Computed nanobody designs against an antibiotic biosynthesis monooxygenase from Rugamonas

An arginine stands out on the surface considered here: a long, positively charged side chain on a helix otherwise lined with leucine, alanine and phenylalanine. The target is an antibiotic biosynthesis monooxygenase from Rugamonas, possibly a single domain of it. Besides that helix, the site includes a proline-rich loop and a short strand, with two acidic side chains adding negative charge. The binder is a nanobody, whose three variable loops (CDR1 to CDR3) are the usual means of contact. Its residues are numbered sequentially along the chain shown.

Target sequence: MLLIANLHSHPHTADEVAATLCALAVTSRAEPGCLSYTVHRRRDQPDVFVVCELYRDQAACDAHLASPPLRQALARFETLLSAPPAIQMCDTISMPSPL

Starting nanobody: QVQLVESGGGSVQAGGSLRLSCAASGNNFIPFLMGWFRQGPGKEREGVASIDTIPRTTYYTDSVKGRFTISQDNAKNTIYLQMNSLKPEDTAMYFCAGGVYFSPRGPVGFRPNYWGRGTQVTVSS

A model of the two together, with the target as the first chain:
Amino acid sequence: MLLIANLHSHPHTADEVAATLCALAVTSRAEPGCLSYTVHRRRDQPDVFVVCELYRDQAACDAHLASPPLRQALARFETLLSAPPAIQMCDTISMPSPL
Amino acid sequence: QVQLVESGGGSVQAGGSLRLSCAASGNNFIPFLMGWFRQGPGKEREGVASIDTIPRTTYYTDSVKGRFTISQDNAKNTIYLQMNSLKPEDTAMYFCAGGVYFSPRGPVGFRPNYWGRGTQVTVSS
């Protein structure tokens, strides 16, 4: 399953958001059910970030969403982001691939 | 953008029960944290109950423990507040709230990003 997150920093907090997301990528990739975790910064609007996360199943995604590293990052994001994260959860329909 | 719509408020005698509902709608995003806040006449808004939807964990302010129950539907787009053994001091405007920021020191475990318009609950003696 795919999780897409859109994050919008304040202009002066963009580098701290980037660093926080990159640290999250390291810990998230170490999770048994995390298949992919990639952090992207928009070219035309560098204070906007897109995170693409792929999980084995709903249980793996739930474990990530409950994880202490993510919960700590969300607490920091309260002051670093100009708006709450926009999150989309998607089923993969084109190529089901069990690991 | 997320919209929160409360229903189920009304007037009831002390010892009675009411069930509040809050439907979340808007884009394809559902807040991870939802809850109920209330504001009585001449009082500050206070947290009442909240639910963390993943994992499913509930929090209550002390004055409502054992009397109120927060619950969530399977689609996670509606929360309920079952209010039993109502007292006159429960009289307040009840607000649905939602957010994504877990805050252990915040009211009932989070600080809301989204607010409903509120529904009035009146408990007469």
């Amino acid at each position: 399953m795919l999780l897409i997150a859109n994050l919008h920093s304040h202009p002066h907090t963009a580098d701290e958001v980037a660093a926080t997301l990159c640290a999250l990528a390291v810990t998230s990739r170490a999770e048994p059910g995390c298949l992919s975790y990639t952090v992207h910064r928009r070219r035309d609007q560098p204070d906007v970030f897109v995170v693409c996360e792929l999980y084995r199943d709903q249980a793996a995604c739930d474990a990530h969403l409950a994880s202490p590293p993510l919960r700590q990052a969300l607490a920091r994001f309260e002051t670093l982001l100009s708006a709450p994260p926009a999150i989309q959860m998607c089923d993969t329909i084109s190529m089901p691939s069990p690991l | 953008q997320v919209q929160l719509v409360e229903s189920g408020g009304g007037s009831v005698q002390a010892g009675g029960s009411l069930r509040l509902s809050c439907a979340a709608s808007g884009n394809n995003f559902i807040p991870f944290l939802m809850g109920w806040f209330r504001q009585g006449p001449g009082k500050e808004r206070e947290g009442v109950a909240s639910i963390d939807t993943i994992p499913r964990t509930t929090y209550y302010t002390d004055s409502v423990k054992g009397r109120f129950t927060i619950s969530q539907d399977n689609a996670k787009n509606t929360i309920y507040l079952q209010m039993n053994s109502l007292k006159p001091e429960d009289t307040a405007m009840y607000f649905c709230a939602g957010g994504v920021y877990f805050s252990p020191r915040g009211p009932v475990g989070f600080r809301p990003n989204y607010w409903g318009r509120g529904t009035q609950v009146t408990v007469s003696s």

All structures and all outcomes below were computed; none of the rankings has been tested at the bench. The arginine is target Arg71, and the acids are target Asp62 and Glu78. The starting nanobody was the first baseline. Its placement on the target was not predicted reliably, so no contacts could be assigned to its residues.

The first design carried two substitutions in CDR3, Val100 to Ile and Tyr101 to Glu. What the old valine and tyrosine touched was unresolved. Val100 to Ile with Tyr101 to Glu versus the baseline: weaker, by prediction. The new contacts were equally unresolved. Isoleucine differs little from valine, whereas glutamate replaces an aromatic ring with a charge, which may suit a largely nonpolar surface poorly. The pair was not separated, and the baseline stood.

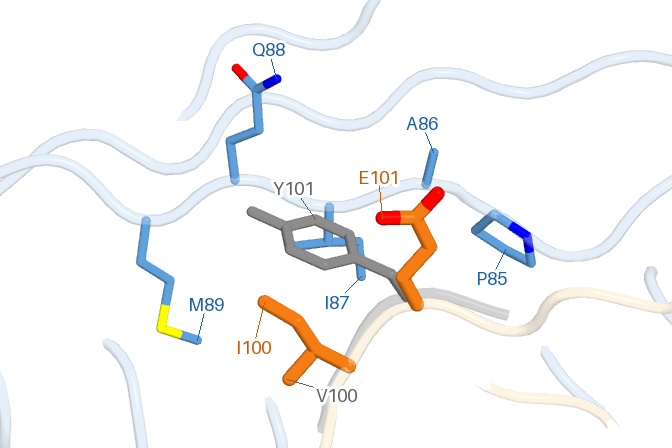
Val100 to Ile and Tyr101 to Glu, old side chains gray, new ones orange and target residues Pro85, Ala86, Ile87, Gln88 and Met89 blue, with the old binder laid onto the new pose. In every panel, a dashed line is a polar contact in that particular model; only those that persist from model to model count as bonds in the text.

The next design combined Asp52 to Gln in CDR2 with Tyr101 to Thr in CDR3. Neither original residue had an assignable partner. Scoring of this pair against the target placed it below the baseline in predicted binding. The new pose was no clearer. The substitutions removed a negative charge and an aromatic ring together, and either loss could have contributed. Neither was kept.

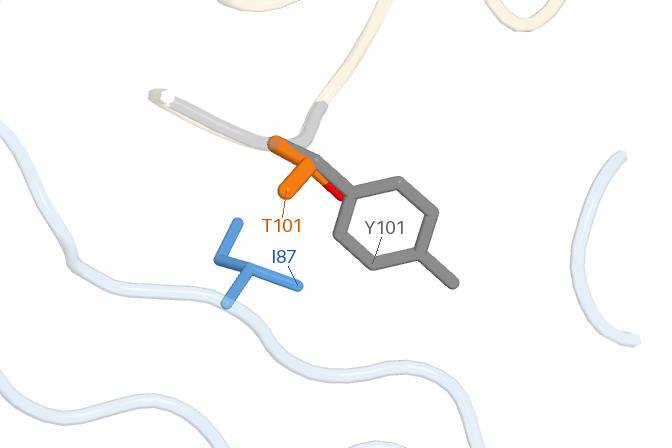
Tyr101 to Thr near target Ile87, with the old binder laid onto the new pose.

Asp52 to Arg was then tried alone, reversing the charge at that CDR2 position. The aspartate's contacts in the baseline remained unknown. Per the model, the substitution probably lowered affinity for the target. Arginine's contacts could not be assigned either. Repulsion from target Arg71 is a plausible reason, though the uncertain pose leaves it tentative. The baseline kept Asp52.

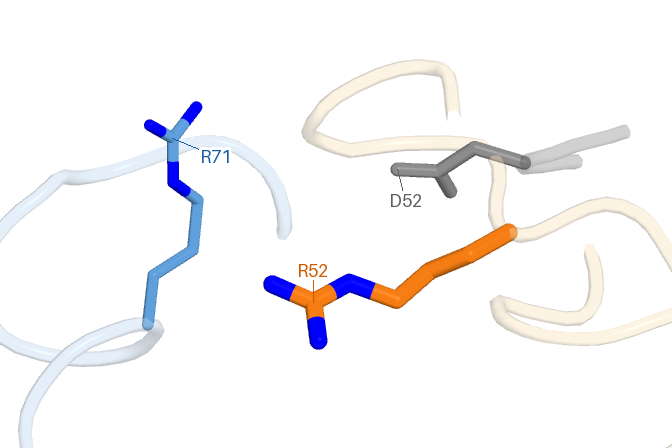
Asp52 to Arg, shown with target Arg71.

A further design paired Asn28 to Thr in CDR1 with Tyr101 to Thr in CDR3, again starting from residues without resolved contacts. What the pair produced, where the target was concerned, was weaker predicted binding. The model still gave no dependable placement. Loss of the aromatic ring at 101 may have mattered, but the contribution of Asn28 to Thr cannot be told apart from it. Both original residues stayed.

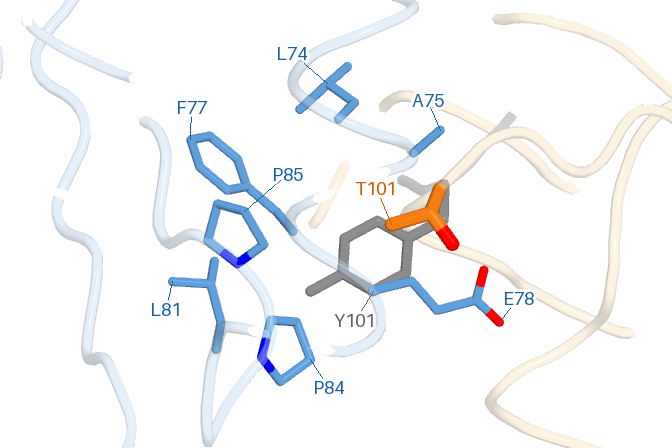
Tyr101 to Thr, shown with target Leu74, Ala75, Phe77, Glu78, Leu81, Pro84 and Pro85.

Phe102 to Tyr, also in CDR3, added a hydroxyl group to an aromatic ring whose baseline contacts were unresolved. Regarding the target, this variant was predicted to be about as good a binder as the baseline. Tyr102 could be placed, resting against target Arg71. Both side chains offer a flat aromatic surface, which may be why the exchange cost little. With no predicted gain, the substitution was not carried forward.

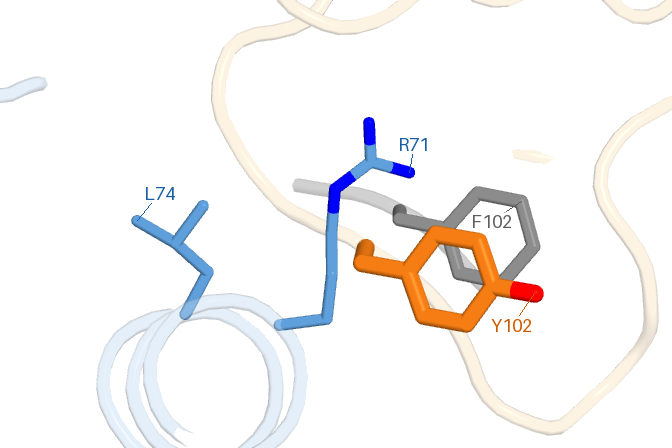
Phe102 to Tyr, shown with target Arg71 and Leu74.

The following design changed Val100 to Phe and Pro112 to Ala, both in CDR3. Neither old residue had a reliable contact to report. Together the two substitutions likely made the binder, relative to the baseline, a tighter one. Phe100 now lay against target Pro84 and Pro85, while Ala112 had no lasting contact with the target. The larger aromatic side chain probably covered the prolines better than valine could, but the effect of Pro112 to Ala was not isolated. Both substitutions entered the new baseline.

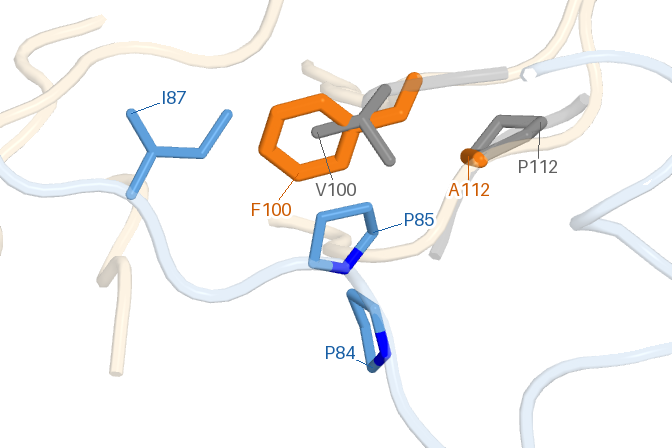
Val100 to Phe and Pro112 to Ala, shown with target Pro84, Pro85 and Ile87.

With contacts now assignable, Asp52 was seen to form a salt bridge with target Arg71, and Phe102 met target Arg71 and Glu78 only marginally. A design replaced them with Phe52 and Leu102. Asp52 to Phe with Phe102 to Leu versus the baseline: far weaker, by prediction. The binding pose was no longer reliable, so neither new residue had an assignable contact. Phenylalanine cannot supply the charge that paired with the arginine, a likely cost, though the leucine may have contributed too. The baseline was unchanged.

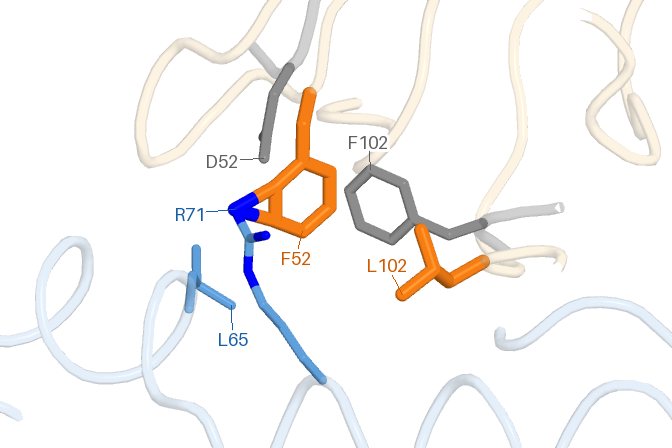
Asp52 to Phe and Phe102 to Leu, shown with target Leu65 and Arg71.

Tyr101 in the same baseline packed against target Leu74, Phe77 and Glu78. The substitution Tyr101 to His was made alone. Scoring against the target placed it far below the baseline in predicted binding. No contact of His101 could be assigned. Histidine is aromatic but smaller and more polar than tyrosine, and probably filled this mostly nonpolar spot less well. Tyr101 was retained.

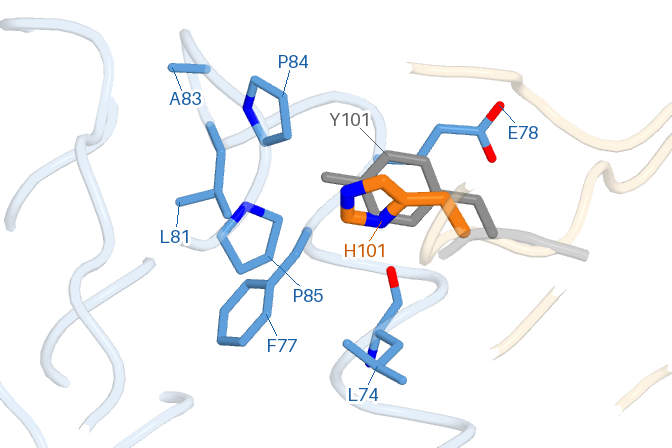
Tyr101 to His, shown with target Leu74, Phe77, Glu78, Leu81, Ala83, Pro84 and Pro85.

Two CDR2 residues were next changed to glycine: Asp52, in its salt bridge with target Arg71, and Pro55, which only grazed the same arginine. Per the model, Asp52 to Gly with Pro55 to Gly probably lowered affinity for the target by a large margin. The contacts of both glycines were unresolved. Glycine has no side chain to pair with the arginine, which may explain part of the loss; the share due to position 55 is unknown. Neither change was kept.

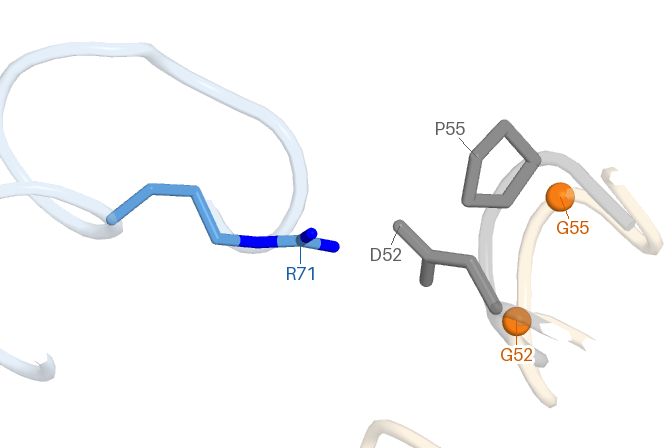
Pro55 to Gly and Asp52 to Gly beside target Arg71, with the variant laid onto the earlier design's pose.

Another design combined Phe100 to Ala with Tyr101 to Phe. In the baseline, Phe100 covered target Pro84 and Pro85, while Tyr101 packed against target Leu74, Phe77 and Glu78. What the pair produced, where the target was concerned, was tighter predicted binding. Ala100 still touched Pro84, and Phe101 now reached Phe77, Glu78, Pro84 and Pro85. Binder Ser103 also gained a hydrogen bond to target Glu78. The smaller residue at 100 may have left room for the ring at 101 to cover the prolines, but the substitutions were not tested apart. Both became part of the baseline.

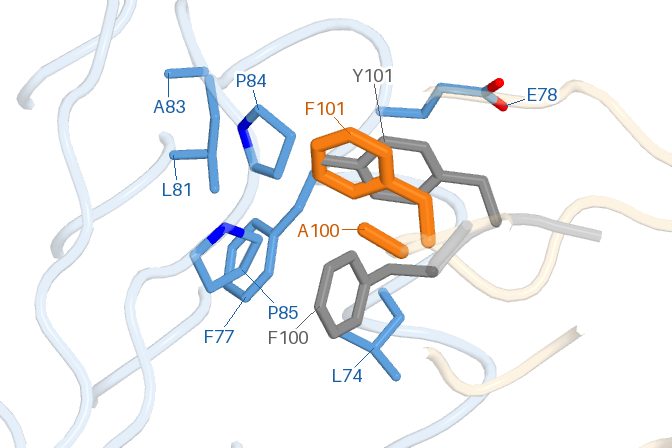
Tyr101 to Phe and Phe100 to Ala, shown with target Leu74, Phe77, Glu78, Leu81, Ala83, Pro84 and Pro85.

Phe101 to Ile was then combined with Arg111 to Asn, also in CDR3. The phenylalanine had its contacts with target Phe77, Glu78, Pro84 and Pro85; Arg111 packed on Glu78 and formed a salt bridge with it. Regarding the target, the double variant was predicted to be a far worse binder than the baseline. Contacts for the new residues could not be assigned. The design lost both an aromatic ring and a positive charge suited to the glutamate, and the two losses cannot be weighed separately. The baseline was left alone.

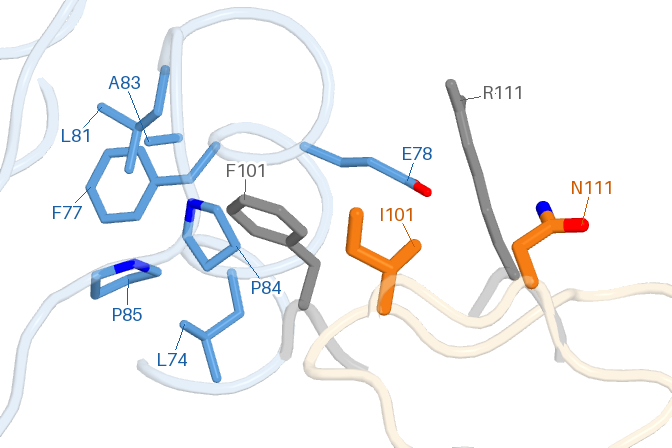
Phe101 to Ile and Arg111 to Asn near target Leu74, Phe77, Glu78, Leu81, Ala83, Pro84 and Pro85, with the variant laid onto the earlier design's pose.

In CDR1, Phe29 packed against target Ile87; in CDR2, Pro55 had no lasting contact. A design changed them to Met29 and Trp55. The two substitutions likely made the binder, relative to the baseline, a much looser one. Neither new side chain had a reliable position. Tryptophan is far bulkier than proline and may not have fitted, but the loss of the ring at 29 is an equally open explanation. Phe29 and Pro55 remained.

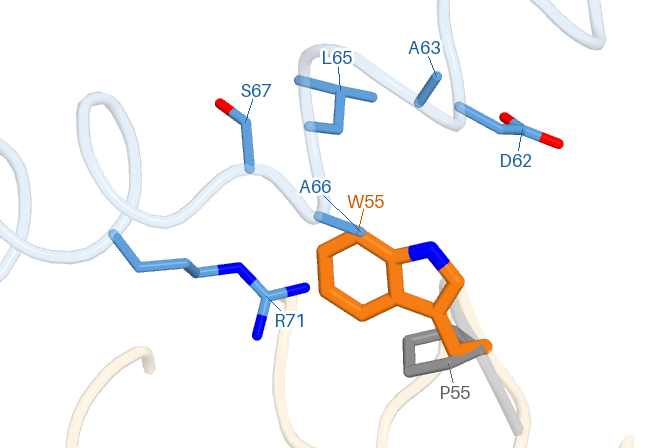
Pro55 to Trp near target Asp62, Ala63, Leu65, Ala66, Ser67 and Arg71, with the variant laid onto the earlier design's pose.

Phe102 packed on target Arg71 in this baseline, and Arg105 made slight contact with Glu78. The next design carried Phe102 to Ser and Arg105 to Lys. The pair versus the baseline: far weaker, by prediction. The Ser102 side chain hydrogen-bonded to the backbone of Arg71, Lys105 had no lasting contact, and the bond between Ser103 and Glu78 disappeared. The small serine probably could not replace the surface covered by phenylalanine, although the lysine's part is unresolved. Neither substitution advanced.

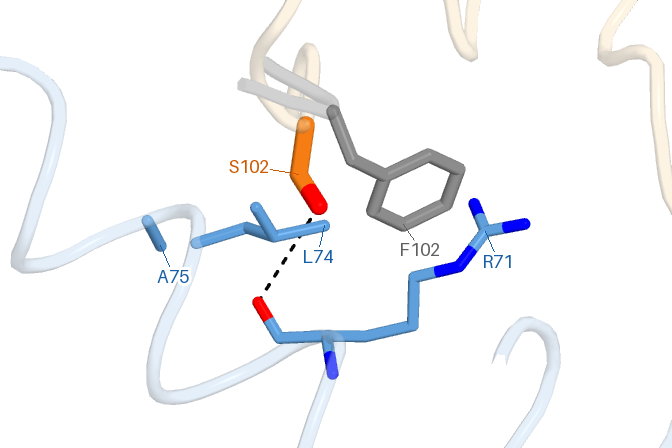
Phe102 to Ser, shown with target Arg71, Leu74 and Ala75.

Phe32 in CDR1 packed against target Leu65, Leu70 and Leu74. Phe32 to Tyr was the only substitution in the next design. Scoring against the target placed it far below the baseline in predicted binding. The Tyr32 side chain gained a hydrogen bond to the backbone of Leu65 and packed on Leu65, Arg71 and Leu74, but contact with Leu70 was gone, as was the bond between Ser103 and Glu78. The added polar hydroxyl may sit poorly among leucines, though these contacts alone do not account for so large a drop. Phe32 stayed.

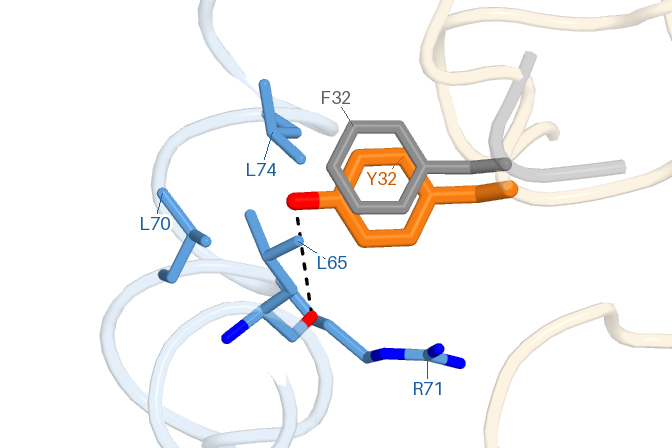
Phe32 to Tyr, shown with target Leu65, Leu70, Arg71 and Leu74.

Phe29, still packed on target Ile87, was next changed alone to Gln. Per the model, Phe29 to Gln probably lowered affinity for the target by a large margin. Gln29 had no assignable contact. A polar, nonaromatic side chain is likely a poor substitute for phenylalanine beside isoleucine. The baseline kept Phe29.

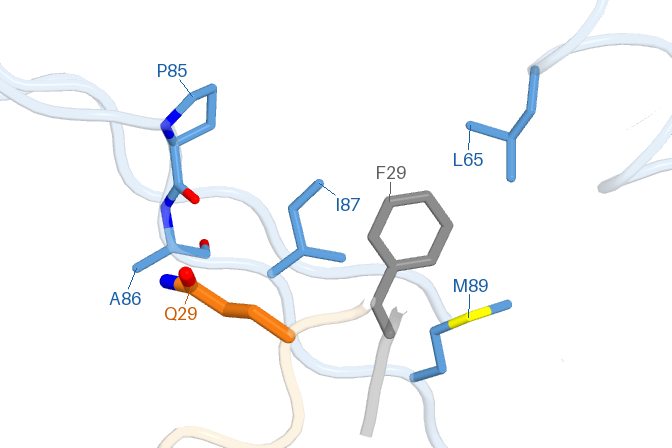
Phe29 to Gln near target Leu65, Pro85, Ala86, Ile87 and Met89, with the variant laid onto the earlier design's pose.

Phe101 to His was tested by itself, the phenylalanine still packing on target Phe77, Glu78, Pro84 and Pro85. What it produced, where the target was concerned, was much weaker predicted binding. The histidine could not be placed with confidence. Its ring is smaller and more polar, which probably reduced nonpolar packing. Phe101 was retained.

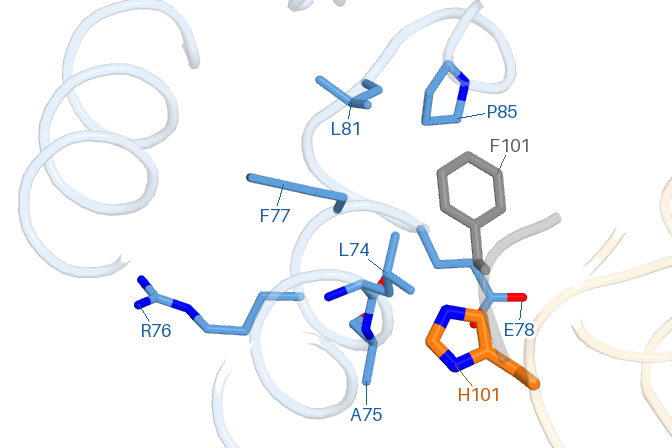
Phe101 to His near target Leu74, Ala75, Arg76, Phe77, Glu78, Leu81 and Pro85, with the variant laid onto the earlier design's pose.

Phe101 to Ser took the same residue, with the same four target contacts, to a small polar side chain. Regarding the target, this variant was predicted to be a far worse binder than the baseline. No contacts could be assigned to Ser101. Serine is probably too small to cover the surface that phenylalanine occupied. The substitution was dropped.

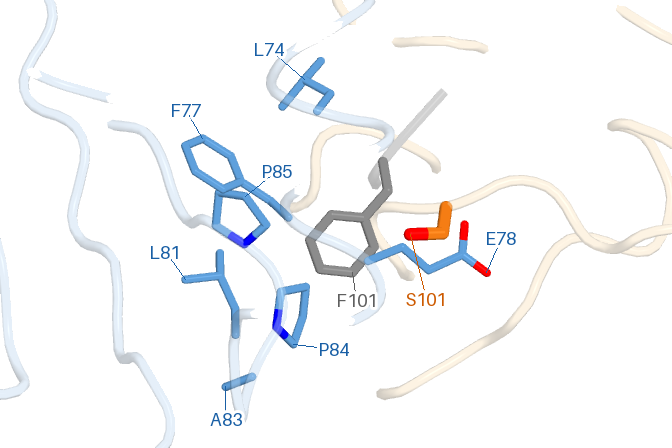
Phe101 to Ser, shown with target Leu74, Phe77, Glu78, Leu81, Ala83, Pro84 and Pro85.

Ile54 in CDR2 packed on target Asp62 and Leu65, and was replaced by Thr. Ile54 to Thr likely made the binder, relative to the baseline, a looser one. Thr54 kept both contacts and its backbone hydrogen-bonded to target Arg71, while binder Lys76 gained a salt bridge with target Asp62. These additions did not bring a predicted benefit; the smaller nonpolar surface of threonine may be the cause. Ile54 stayed in the baseline.

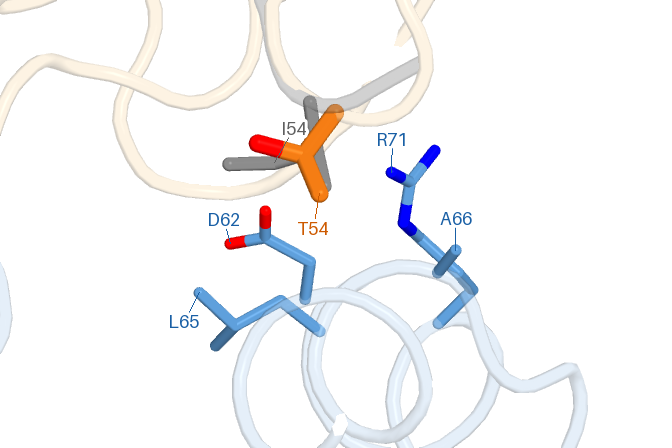
Ile54 to Thr, shown with target Asp62, Leu65, Ala66 and Arg71.

Pro31 in CDR1 had no lasting contact with the target. It was changed to Leu. Pro31 to Leu versus the baseline: far stronger, by prediction. Leu31 made no lasting contact either, but its surroundings changed: the backbone of Asn28 hydrogen-bonded with that of target Ile87, Ile30 packed on Leu65, and Phe102 packed on Leu74. Removing a rigid proline may have let CDR1 settle differently, an indirect explanation that the contacts cannot prove. The substitution was carried forward.

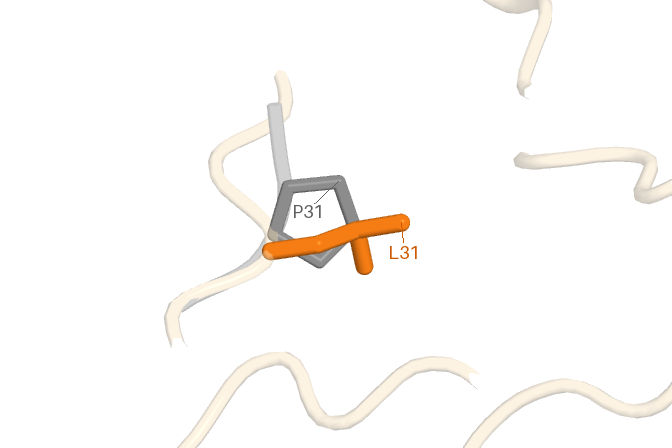
Pro31 to Leu, with no target residue close enough to be drawn.

This last design was the best overall, and its predicted placement was confident. It differed from the starting nanobody by Pro31 to Leu, Val100 to Ala, Tyr101 to Phe and Pro112 to Ala, and was predicted to bind far more strongly.

Best design: QVQLVESGGGSVQAGGSLRLSCAASGNNFILFLMGWFRQGPGKEREGVASIDTIPRTTYYTDSVKGRFTISQDNAKNTIYLQMNSLKPEDTAMYFCAGGAFFSPRGPVGFRANYWGRGTQVTVSS

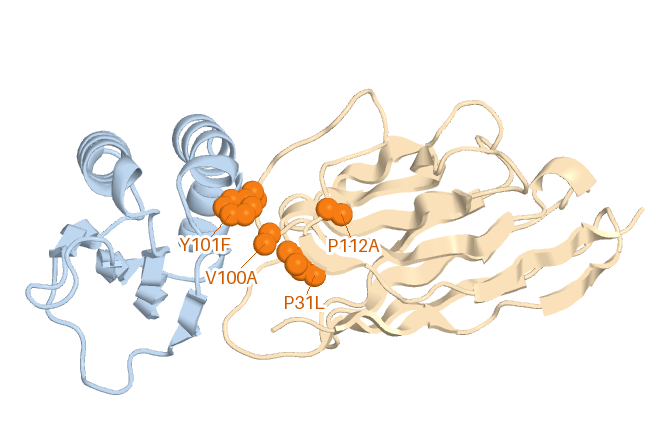
The whole complex of the best design, target pale blue and binder pale orange, with the side chains that differ from the start as orange spheres.

Taken together, the predictions favor a binder that lays nonpolar side chains along the helix and proline loop while answering the charges of the site. Position 101 carries the clearest lesson. Phenylalanine there spans target Leu74, Phe77, Glu78, Pro84 and Pro85 in the best design; histidine and serine each failed by a wide margin in its place when tested alone, and isoleucine did so alongside a second change. Phenylalanine was also favored over tyrosine, though only together with alanine at 100. That small residue still touches Pro84, and its separate value is unknown.

Position 102 favors an aromatic side chain near Arg71 and Leu74. Tyrosine was equivalent to phenylalanine in the starting nanobody, whereas leucine and serine accompanied large predicted losses in paired designs. In CDR1, phenylalanine at 32 is favored against Leu65 and Leu74, and even an added hydroxyl was costly. Phenylalanine at 29 is also worth keeping, although its earlier contact with Ile87 is not among those of the best design. There, the Asn28 backbone and the Ile30 side chain meet Ile87, with Ile30 also covering Leu65. Leucine is favored over proline at 31 despite touching nothing itself.

In CDR2, aspartate at 52 pairs with Arg71. Every replacement was predicted to be worse, but only arginine was tested alone, before the pose was clear. Isoleucine at 54 is favored over threonine beside Asp62 and Leu65. Around Glu78, the predictions favor keeping Ser103, which hydrogen-bonds to it, and Arg111, which packs on it, though neither was tested in isolation. The main things to avoid are small or polar replacements for the packed phenylalanines and loss of the negative charge facing Arg71. A new hydrogen bond or salt bridge should not be assumed to repay lost nonpolar packing.